Student: The target is a DRBM domain-containing protein from Agaricales: MSTNQHFRMQLNNRCQYLGKSHKFEDSTTGPQHQPTWTSIAYVNGIEYGQGSGPSRDVAKERAAQQALNALG

The starting binder is this antibody Fv: VH: EVQLLESGGGVVQPGGSLRLSCAASGFNFDLYEMNWVRQAPGRGLEWVSAIDGDGETAYYADSVKGRFTISRDNSKNTLYLQMNSLRAEDTAVYYCAKALTTRVPIGATGGLAYWGQGTLVTVSS VL: DIVMTQSPLSLPVTPGEPASISCRSSQSVLNSRGRNKLDWYLQKPGQSPQLLIYLASNRASGVPDRFSGSGSGTDFTLKISRVEAEDVGVYYCMQYLQYPYTFGQGTRLEIK

A model of the two together, with the target as the first chain:
């Protein structure tokens, strides 16, 4: 199983295990036809990760990976 | 013009099930978090559930976890709430609500900008 | 869970006079990017809720400038500079910093 995919699922599972709330907040900037997506991953309202990319999916995976690293 | 229309409400006995739908139009449905919020007769607002625009991540109030399932079909621009093991305290008007635009600086996403007219769920013997 | 507490719960007001509604959260709703994740909604009699103010201080589209929001962290205020008859209804604050999203109890604004 590749850990580079499904970081969002891993973060969800980790937060459930720890009894913590998580939330992604996504936004777009730049040209409407080629937006840059940015996602923040929060754990109990505190920023644990950020990611950017050409799609929401990429941005969220990068944010989740960073948040998992920060959680240990 | 953004439009949200809930349906599927009705009268059901305790322990029963209902599936609510929210038909969306006038915006790119898959870009936005969608929410269910309920209001018991004569009471205040209670958030029930949210689902990310891509449908990958869902969130629930503790009072409904394990009994309700939020989902979306982005090809049909429709939000769903499957409600199982219904209880009298689930009696409420159920609203679907659309988050504000994502075309903002990071961290500046707004709240629940558009609400449907609601659909009534009554759980009664 | 973040608990949201509104005061007053009932607010009778004379038309043309100002009104002020307080909302206090049990913990800060300020995110890491300096935004207060706090909305105000109005539910007029027989209607769905409508967004008035988002991110504590931004008026939603179509909302008259007599409505203003202020505050940061845990203490927030909605002000109506001159109450009109159409402003009657129940006002709710809501935090959306973290799930579950939570509403205040509501403030019923009525004309005296």
């Amino acid at each position: 199983m590749s850990t580079n995919q499904h970081f969002r699922m891993q973060l969800n599972n980790r937060c459930q295990y720890l009894g913590k709330s998580h939330k992604f907040e996504d936004s777009t900037t730049g040209p409407q036809h080629q937006p840059t997506w940015t996602s923040i991953a929060y754990v109990n309202g505190i920023e644990y990760g950020q990611g950017s990319g050409p799609s929401r999916d990429v941005a969220k995976e990068r944010a989740a990976q960073q948040a998992l690293n920060a959680l240990g | 013009e953004v439009q949200l229309l809930e349906s599927g409400g009705g009268v059901v006995q305790p322990g029963g099930s209902l599936r609510l739908s929210c038909a969306a139009s006038g915006f790119n449905f898959d870009l936005y978090e969608m929410n269910w919020v309920r209001q018991a007769p004569g009471r205040g607002l209670e958030w029930v559930s949210a689902i990310d625009g891509d449908g990958e991540t869902a969130y629930y109030a503790d009072s409904v976890k394990g009994r309700f399932t939020i989902s979306r079909d982005n090809s049909k621009n429709t939000l769903y709430l499957q409600m199982n093991s219904l209880r009298a305290e689930d009696t409420a008007v159920y609203y679907c609500a659309k988050a504000l635009t994502t075309r903002v600086p990071i961290g500046a996403t707004g709240g629940l900008a558009y609400w449907g007219q609601g659909t009534l769920v009554t759980v009664s013997s | 869970d973040i608990v949201m507490t509104q005061s007053p719960l009932s607010l009778p007001v004379t038309p043309g006079e100002p009104a002020s509604i307080s909302c206090r959260s049990s913990q800060s709703v300020l995110n890491s990017r300096g935004r207060n994740k706090l909305d105000w909604y109005l539910q007029k009699p027989g209607q769905s809720p409508q967004l008035l103010i988002y991110l504590a201080s931004n008026r939603a589209s179509g909302v008259p400038d007599r409505f203003s929001g202020s505050g940061s962290g845990t203490d927030f205020t909605l002000k109506i500079s001159r109450v009109e008859a159409e402003d009657v209804g129940v006002y709710y604050c809501m935090q959306y910093l973290q799930y579950p999203y939570t509403f205040g109890q509501g403030t019923r604004l009525e004309i005296k």

Where do they meet?

Tutor: On the target's strands, around His22, Lys23, Phe24, Glu25, Ile40 and Glu47, and on helices bearing Arg8, Asn12, Arg56 and Lys60. Every structure and binding verdict here comes from computation, not measurement.

HC and LC mark the antibody's heavy and light chains, and unmarked residues are the target's. Numbering runs sequentially along each chain. Each trial modifies the baseline, the best design so far, and only improvements are carried forward.

Student: What are HC G107A and LC R33F likely to do to binding?

Tutor: Likely diminish it greatly. LC Arg33 forms a salt bridge with Glu47 and a hydrogen bond with Gln50, and phenylalanine can supply neither. That is a plausible cause, but the variant cannot be placed reliably, and HC Ala107 may contribute.

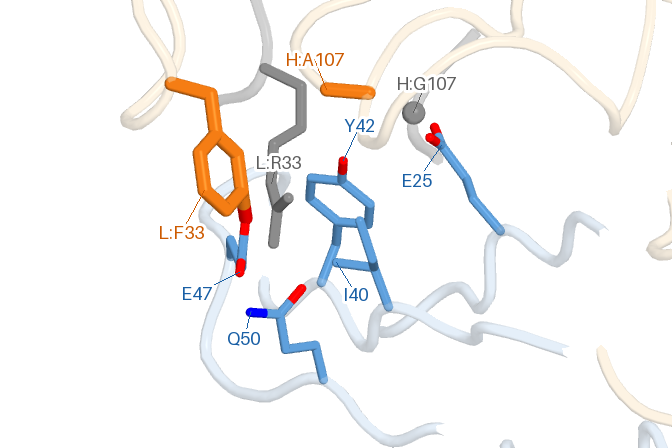
LC R33F and HC G107A near Glu25, Glu47 and Gln50, with old side chains gray, new ones orange and target residues blue. In every panel, a dashed line is a polar contact in that particular model; only those that persist from model to model count as bonds in the text.

Student: How do HC T57H and HC I106Y affect the thermodynamic favourability of binding?

Tutor: It is predicted to go down. HC Ile106 rests against Thr38, Ser39 and Ile40, where tyrosine may be too bulky, while HC Thr57 only grazes His22 and Lys60. The new contacts are uncertain.

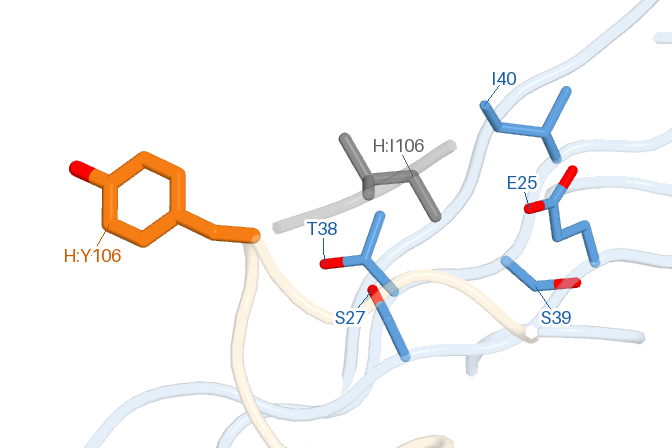
HC I106Y overlaid on the baseline pose, beside Thr38, Ser39 and Ile40.

Student: Rate HC Y32E, HC R103E, HC A108R and LC R33I as modifications to binding.

Tutor: Very harmful, most likely. No dependable arrangement emerges. Isoleucine might preserve LC Arg33's contact with Ile40 but cannot pair with Glu47, and the other replacements all alter charge too, so blame is hard to assign.

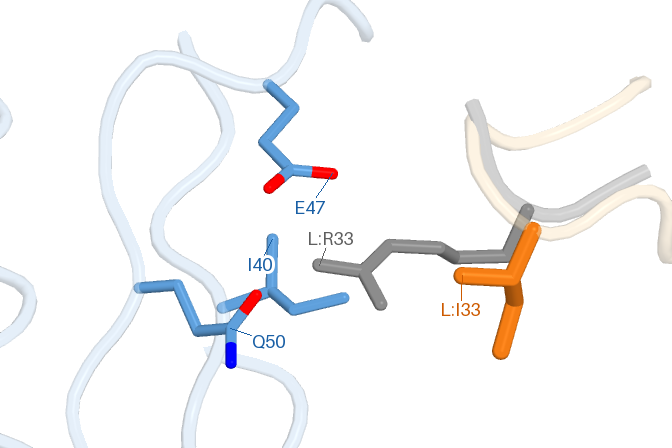
LC R33I overlaid on the baseline pose, beside Ile40, Glu47 and Gln50.

Student: In the model, do HC L100W, HC I106T and LC L30V tighten or loosen the complex?

Tutor: They loosen it, leaving its geometry unclear. Of the original residues, only HC Ile106 has steady target contacts. Threonine offers less nonpolar surface there, but this trial cannot single it out.

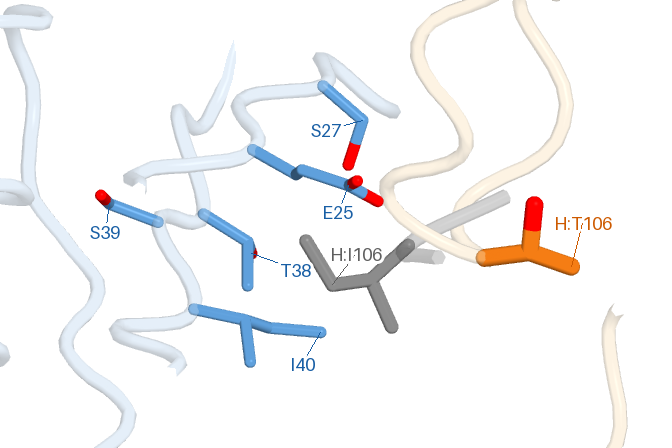
HC I106T beside Thr38, Ser39 and Ile40.

Student: I only have budget for improvements. Does HC D52R with HC Y59Q, HC T109P and LC Y99R qualify?

Tutor: It doesn't; predicted binding falls sharply. HC Asp52 pairs with Lys60, which arginine would probably repel, and proline cannot reproduce HC Thr109's hydrogen bonding to Glu25. The rings against His22 and Lys23 also go. Without a trustworthy structure, these explanations remain inferences.

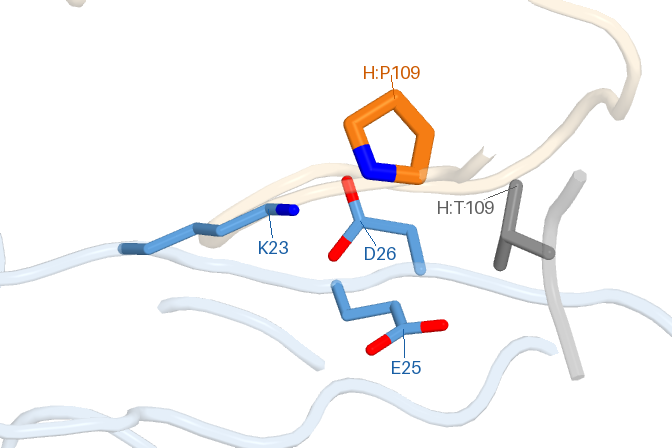
HC T109P overlaid on the baseline pose, beside Lys23, Glu25 and Asp26.

Student: Would HC D30T, HC P105Q and LC Y99Q disrupt binding?

Tutor: Yes, severe disruption is predicted. LC Tyr99 lies against Lys23, and its backbone bonds to Ser21. Glutamine may be a poor substitute for that broad ring, though the new contacts are unresolved and the HC replacements could also matter.

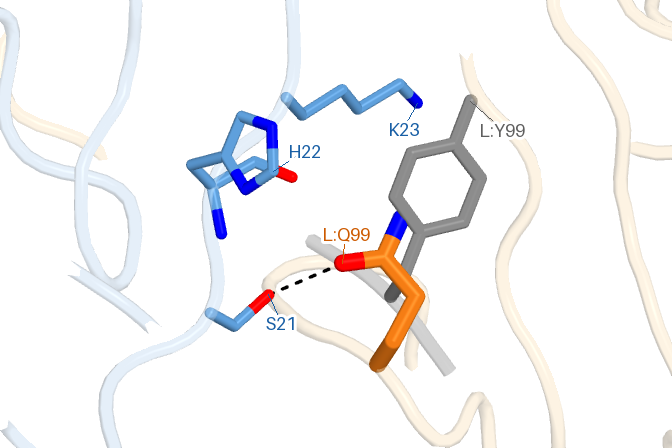
LC Y99Q beside Ser21, His22 and Lys23.

Student: What are HC T57W, HC L100W and HC R103Q likely to do to binding?

Tutor: Likely enhance it, so all three enter the baseline. Where threonine hardly reached the target, HC Trp57 contacts Arg8, Asn12, His22 and Phe24. Its large ring spans helix and strand, plausibly explaining the gain, although its effect is not isolated.

HC Gln103 trades contact with Gln32 for a hydrogen bond to Thr28, and HC Trp100 has no steady partner. Elsewhere, HC Asp54 switches a salt bridge from Arg8 to Arg56, HC Glu56 settles against Arg8, and the backbone bonds from HC Leu31 and HC Thr102 disappear.

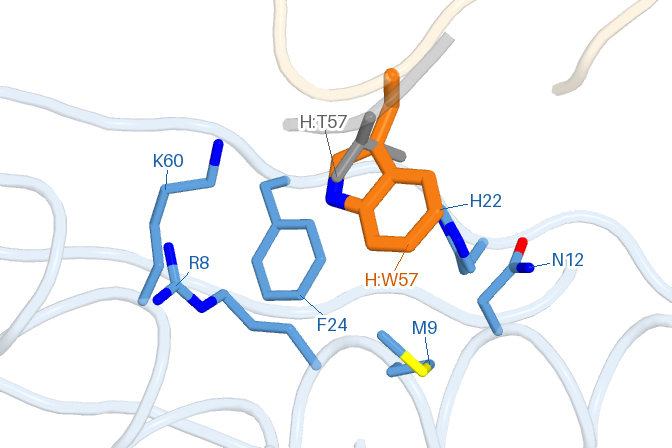
HC T57W beside Arg8, Asn12, His22 and Phe24.

Student: How do HC E56D, HC G107L, HC T109A and LC Y96F affect the favourability of binding?

Tutor: It goes down in the model. HC Asp56 keeps the salt bridges to Arg8 and Lys60, LC Phe96 keeps the backbone bond to Lys23, and HC Leu107 reaches Ser27. However, HC Ala109 largely loses Glu25, HC Tyr59 leaves His22, and HC Ile106 leaves Ile40. Those losses may outweigh the gains.

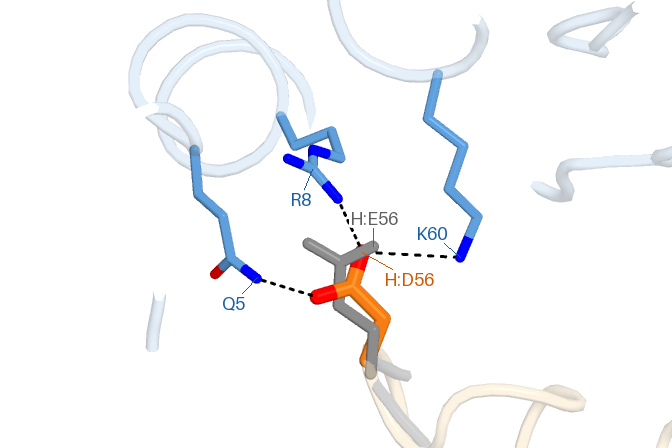
HC E56D beside Gln5, Arg8 and Lys60.

Student: Rate HC L31H, HC Y32H, HC A58T and HC I106T for binding.

Tutor: Beneficial, most likely, and they join the baseline. HC His31 lies against Trp37 as leucine did, HC Thr106 gives up the Ile40 contact, and the other two have no steady partners. The contacts don't explain this gain.

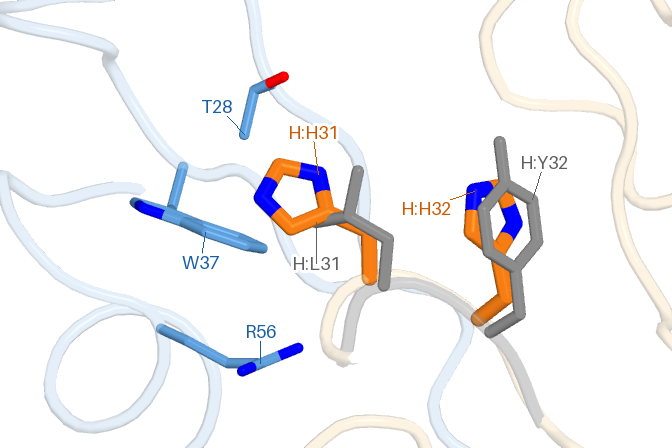
HC L31H and HC Y32H near Thr28, Trp37 and Arg56.

Student: Do HC Y59D, LC S32E and LC Y96N tighten or loosen the modelled complex?

Tutor: They loosen it greatly, and its arrangement becomes uncertain. HC Tyr59 rests on His22 and hydrogen-bonds to it, probably beyond aspartate's reach. LC Ser32 sits close against Gly45, Ile46 and Glu47, where glutamate could bring crowding and repulsion.

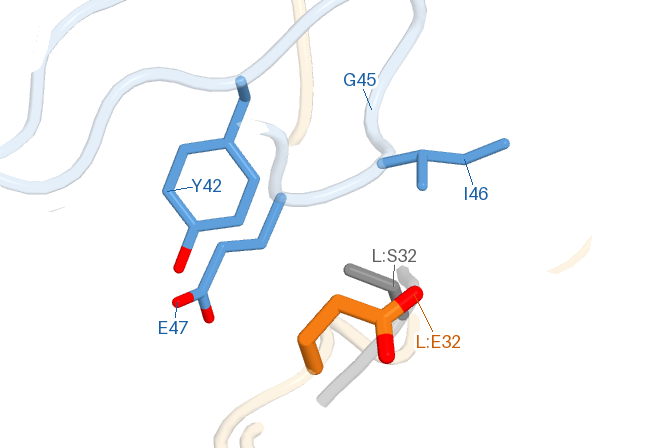
LC S32E beside Gly45, Ile46 and Glu47.

Student: Does HC D30I with LC S32Y and LC Y101H qualify for my budget?

Tutor: It doesn't; expected binding drops steeply. Tyrosine may not fit where little LC Ser32 meets the target backbone, and histidine may miss LC Tyr101's hydrogen bond to Lys23. HC Asp30 bonds to Arg56 through its backbone, so that replacement is harder to judge. No reliable structure settles it.

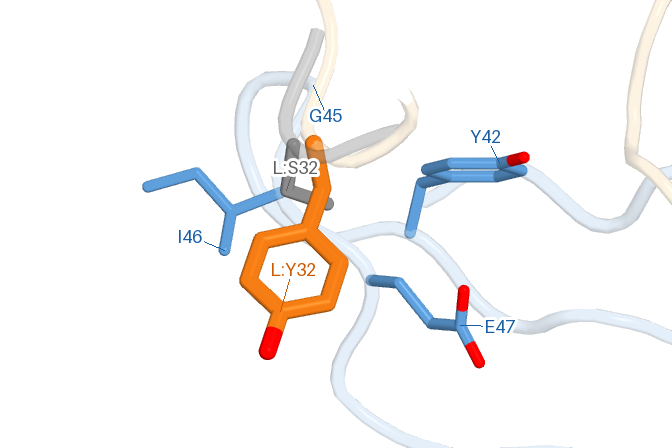
LC S32Y beside Tyr42, Gly45, Ile46 and Glu47.

Student: Would HC W57Q and HC W100K disrupt binding?

Tutor: Yes, predicted binding weakens. HC Gln57 hydrogen-bonds to His22 and still meets Phe24, but lacks tryptophan's contacts with Arg8 and Asn12. HC Glu56 also loses its salt bridges. HC position 100 has no steady contact either way, making the lost ring at HC position 57 the likelier cause.

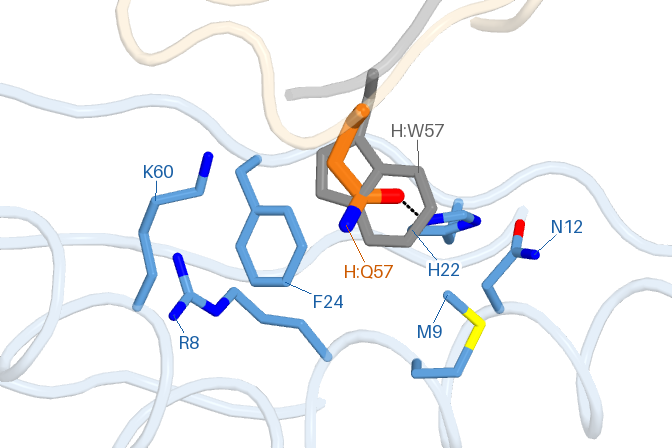
HC W57Q beside Arg8, Asn12, His22 and Phe24.

Student: What are HC D52N and HC Y59F likely to do to binding?

Tutor: Likely diminish it greatly. Both roughly preserve shape, but asparagine removes the charge facing Lys60, and phenylalanine removes the hydroxyl available to His22. This suggests that at least one polar interaction matters, though the variant's placement is unresolved.

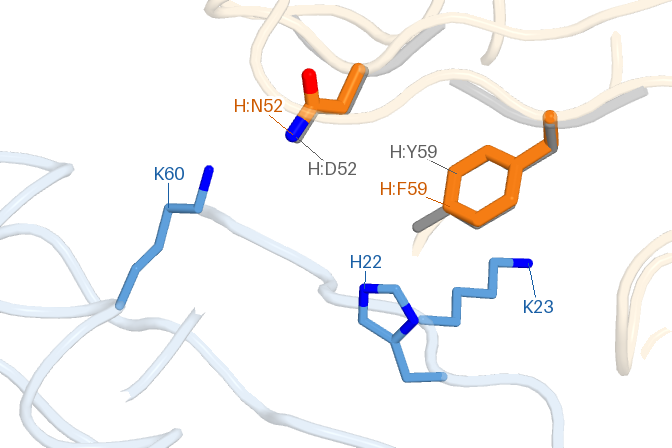
HC Y59F and HC D52N near His22, Lys23 and Lys60.

Student: How do HC Y59K and LC N31F affect the favourability of binding?

Tutor: It is predicted to plunge. Lysine lacks the ring that HC Tyr59 lays against His22, while phenylalanine may crowd LC Asn31's place by Tyr42 and Gly45. The modelled geometry is too uncertain to distinguish these possibilities.

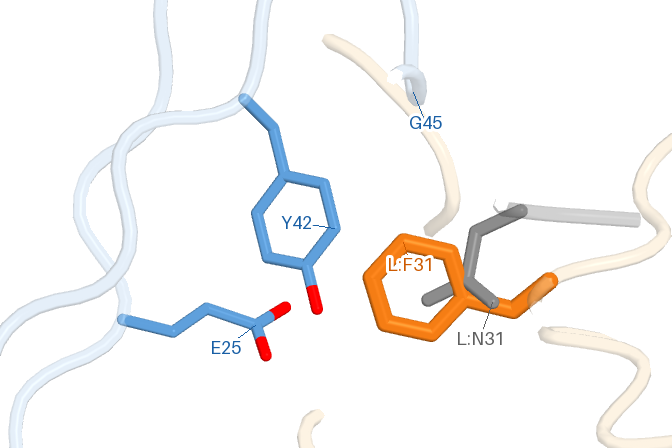
LC N31F overlaid on the baseline pose, beside Glu25, Tyr42 and Gly45.

Student: Rate HC A99L and HC L112D for binding.

Tutor: Beneficial, most likely, so both enter the baseline. Neither position steadily touches the target, before or after. HC Thr102 gains a hydrogen bond to the Asp26 backbone, while HC Thr109 loses contact with Glu25. The replacements may act indirectly by reshaping their loop, CDR-H3.

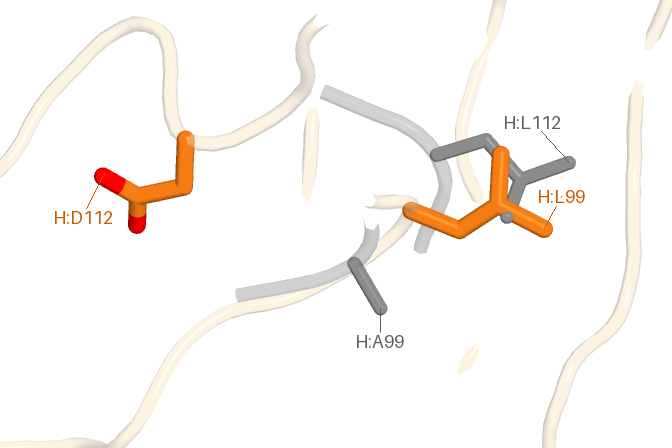
HC A99L and HC L112D, with no target residue close enough to draw.

Student: Do HC H31F and HC W57L tighten or loosen the modelled complex?

Tutor: They loosen it. HC Phe31 keeps Trp37 and adds a backbone bond to Arg56, but HC Leu57 retains only Phe24 among tryptophan's partners. HC Asp54 also loses Arg56. Despite some new LC contacts, a smaller hydrophobic side chain seems insufficient here.

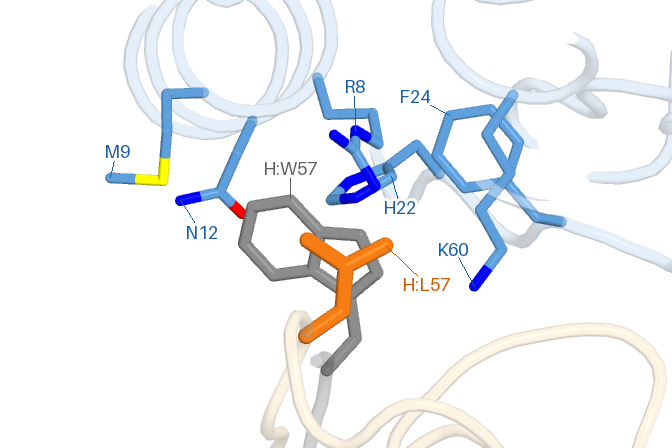
HC W57L beside Arg8, Asn12, His22 and Phe24.

Student: Does HC W57N with HC W100L, LC R33N and LC Y99F earn a place in my budget?

Tutor: It doesn't; computed binding is far weaker. HC Asn57 only brushes the patch tryptophan covered. HC Trp100 lies against Lys23 and Glu25 in this baseline, and leucine loses both. LC Asn33 hydrogen-bonds to Tyr42 and Glu47 but forfeits the salt bridge, while LC Phe99 keeps Lys23. Several losses probably add up.

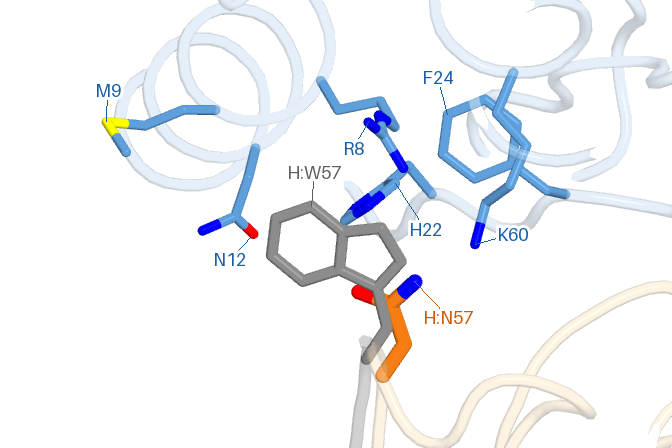
HC W57N beside Arg8, His22, Phe24 and Lys60.

Student: Would HC D52N, HC D54A, LC R33V and LC Y99S disrupt binding?

Tutor: Yes, severely, by prediction. They remove charges that pair with Lys60, Arg56 and Glu47, plus the ring against Lys23. No credible complex emerges, plausibly because both chains lose anchors together.

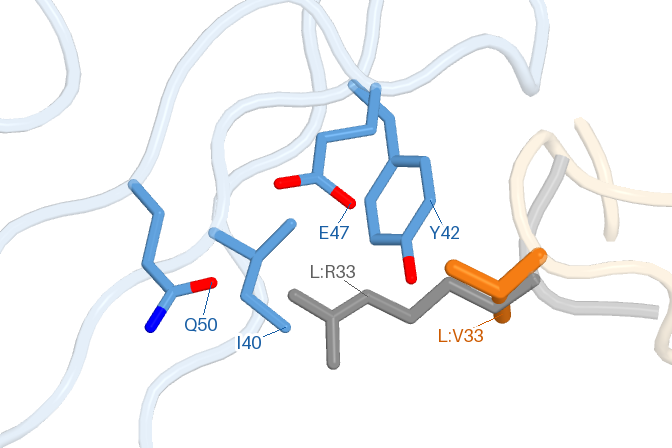
LC R33V overlaid on the baseline pose, beside Ile40, Glu47 and Gln50.

Student: Which design is best overall?

Tutor: The one carrying HC L31H, Y32H, T57W, A58T, A99L, L100W, R103Q, I106T and L112D, with LC unchanged. It is predicted to bind far better than the start, with a confidently modelled interface.

Its sequence is: VH: EVQLLESGGGVVQPGGSLRLSCAASGFNFDHHEMNWVRQAPGRGLEWVSAIDGDGEWTYYADSVKGRFTISRDNSKNTLYLQMNSLRAEDTAVYYCAKLWTTQVPTGATGGDAYWGQGTLVTVSS VL: DIVMTQSPLSLPVTPGEPASISCRSSQSVLNSRGRNKLDWYLQKPGQSPQLLIYLASNRASGVPDRFSGSGSGTDFTLKISRVEAEDVGVYYCMQYLQYPYTFGQGTRLEIK

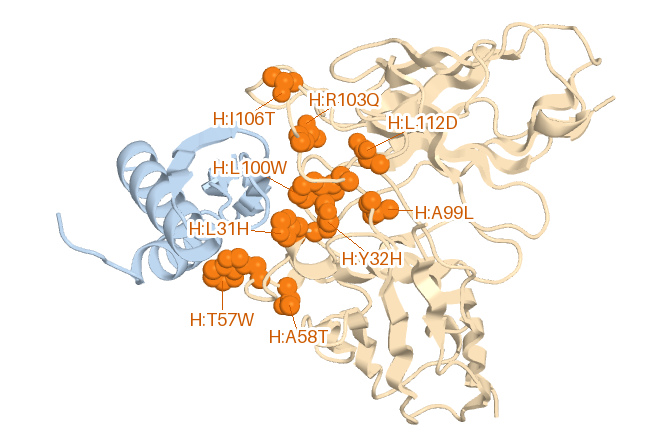
The whole final complex, with the target pale blue, the binder pale orange and changed side chains as orange spheres.

Student: What does this target want from a binder?

Tutor: The predictions favor acidic side chains at HC positions 52, 54 and 56, facing Arg8, Arg56 and Lys60. Beside them, they favor broad HC Trp57 spanning helix and strand, and HC Tyr59 offering His22 both ring and hydroxyl.

Along the strands, they favor aromatic HC Trp100 and LC Tyr99 against Lys23, positive LC Arg33 and LC Lys37 opposite Glu47 and Glu25, and compact, polar LC Asn31 and LC Ser32.

They argue against shrinking HC Trp57, replacing HC Tyr59, enlarging LC Ser32 or removing the paired charges. Since every trial combines replacements, each of these preferences remains an inference.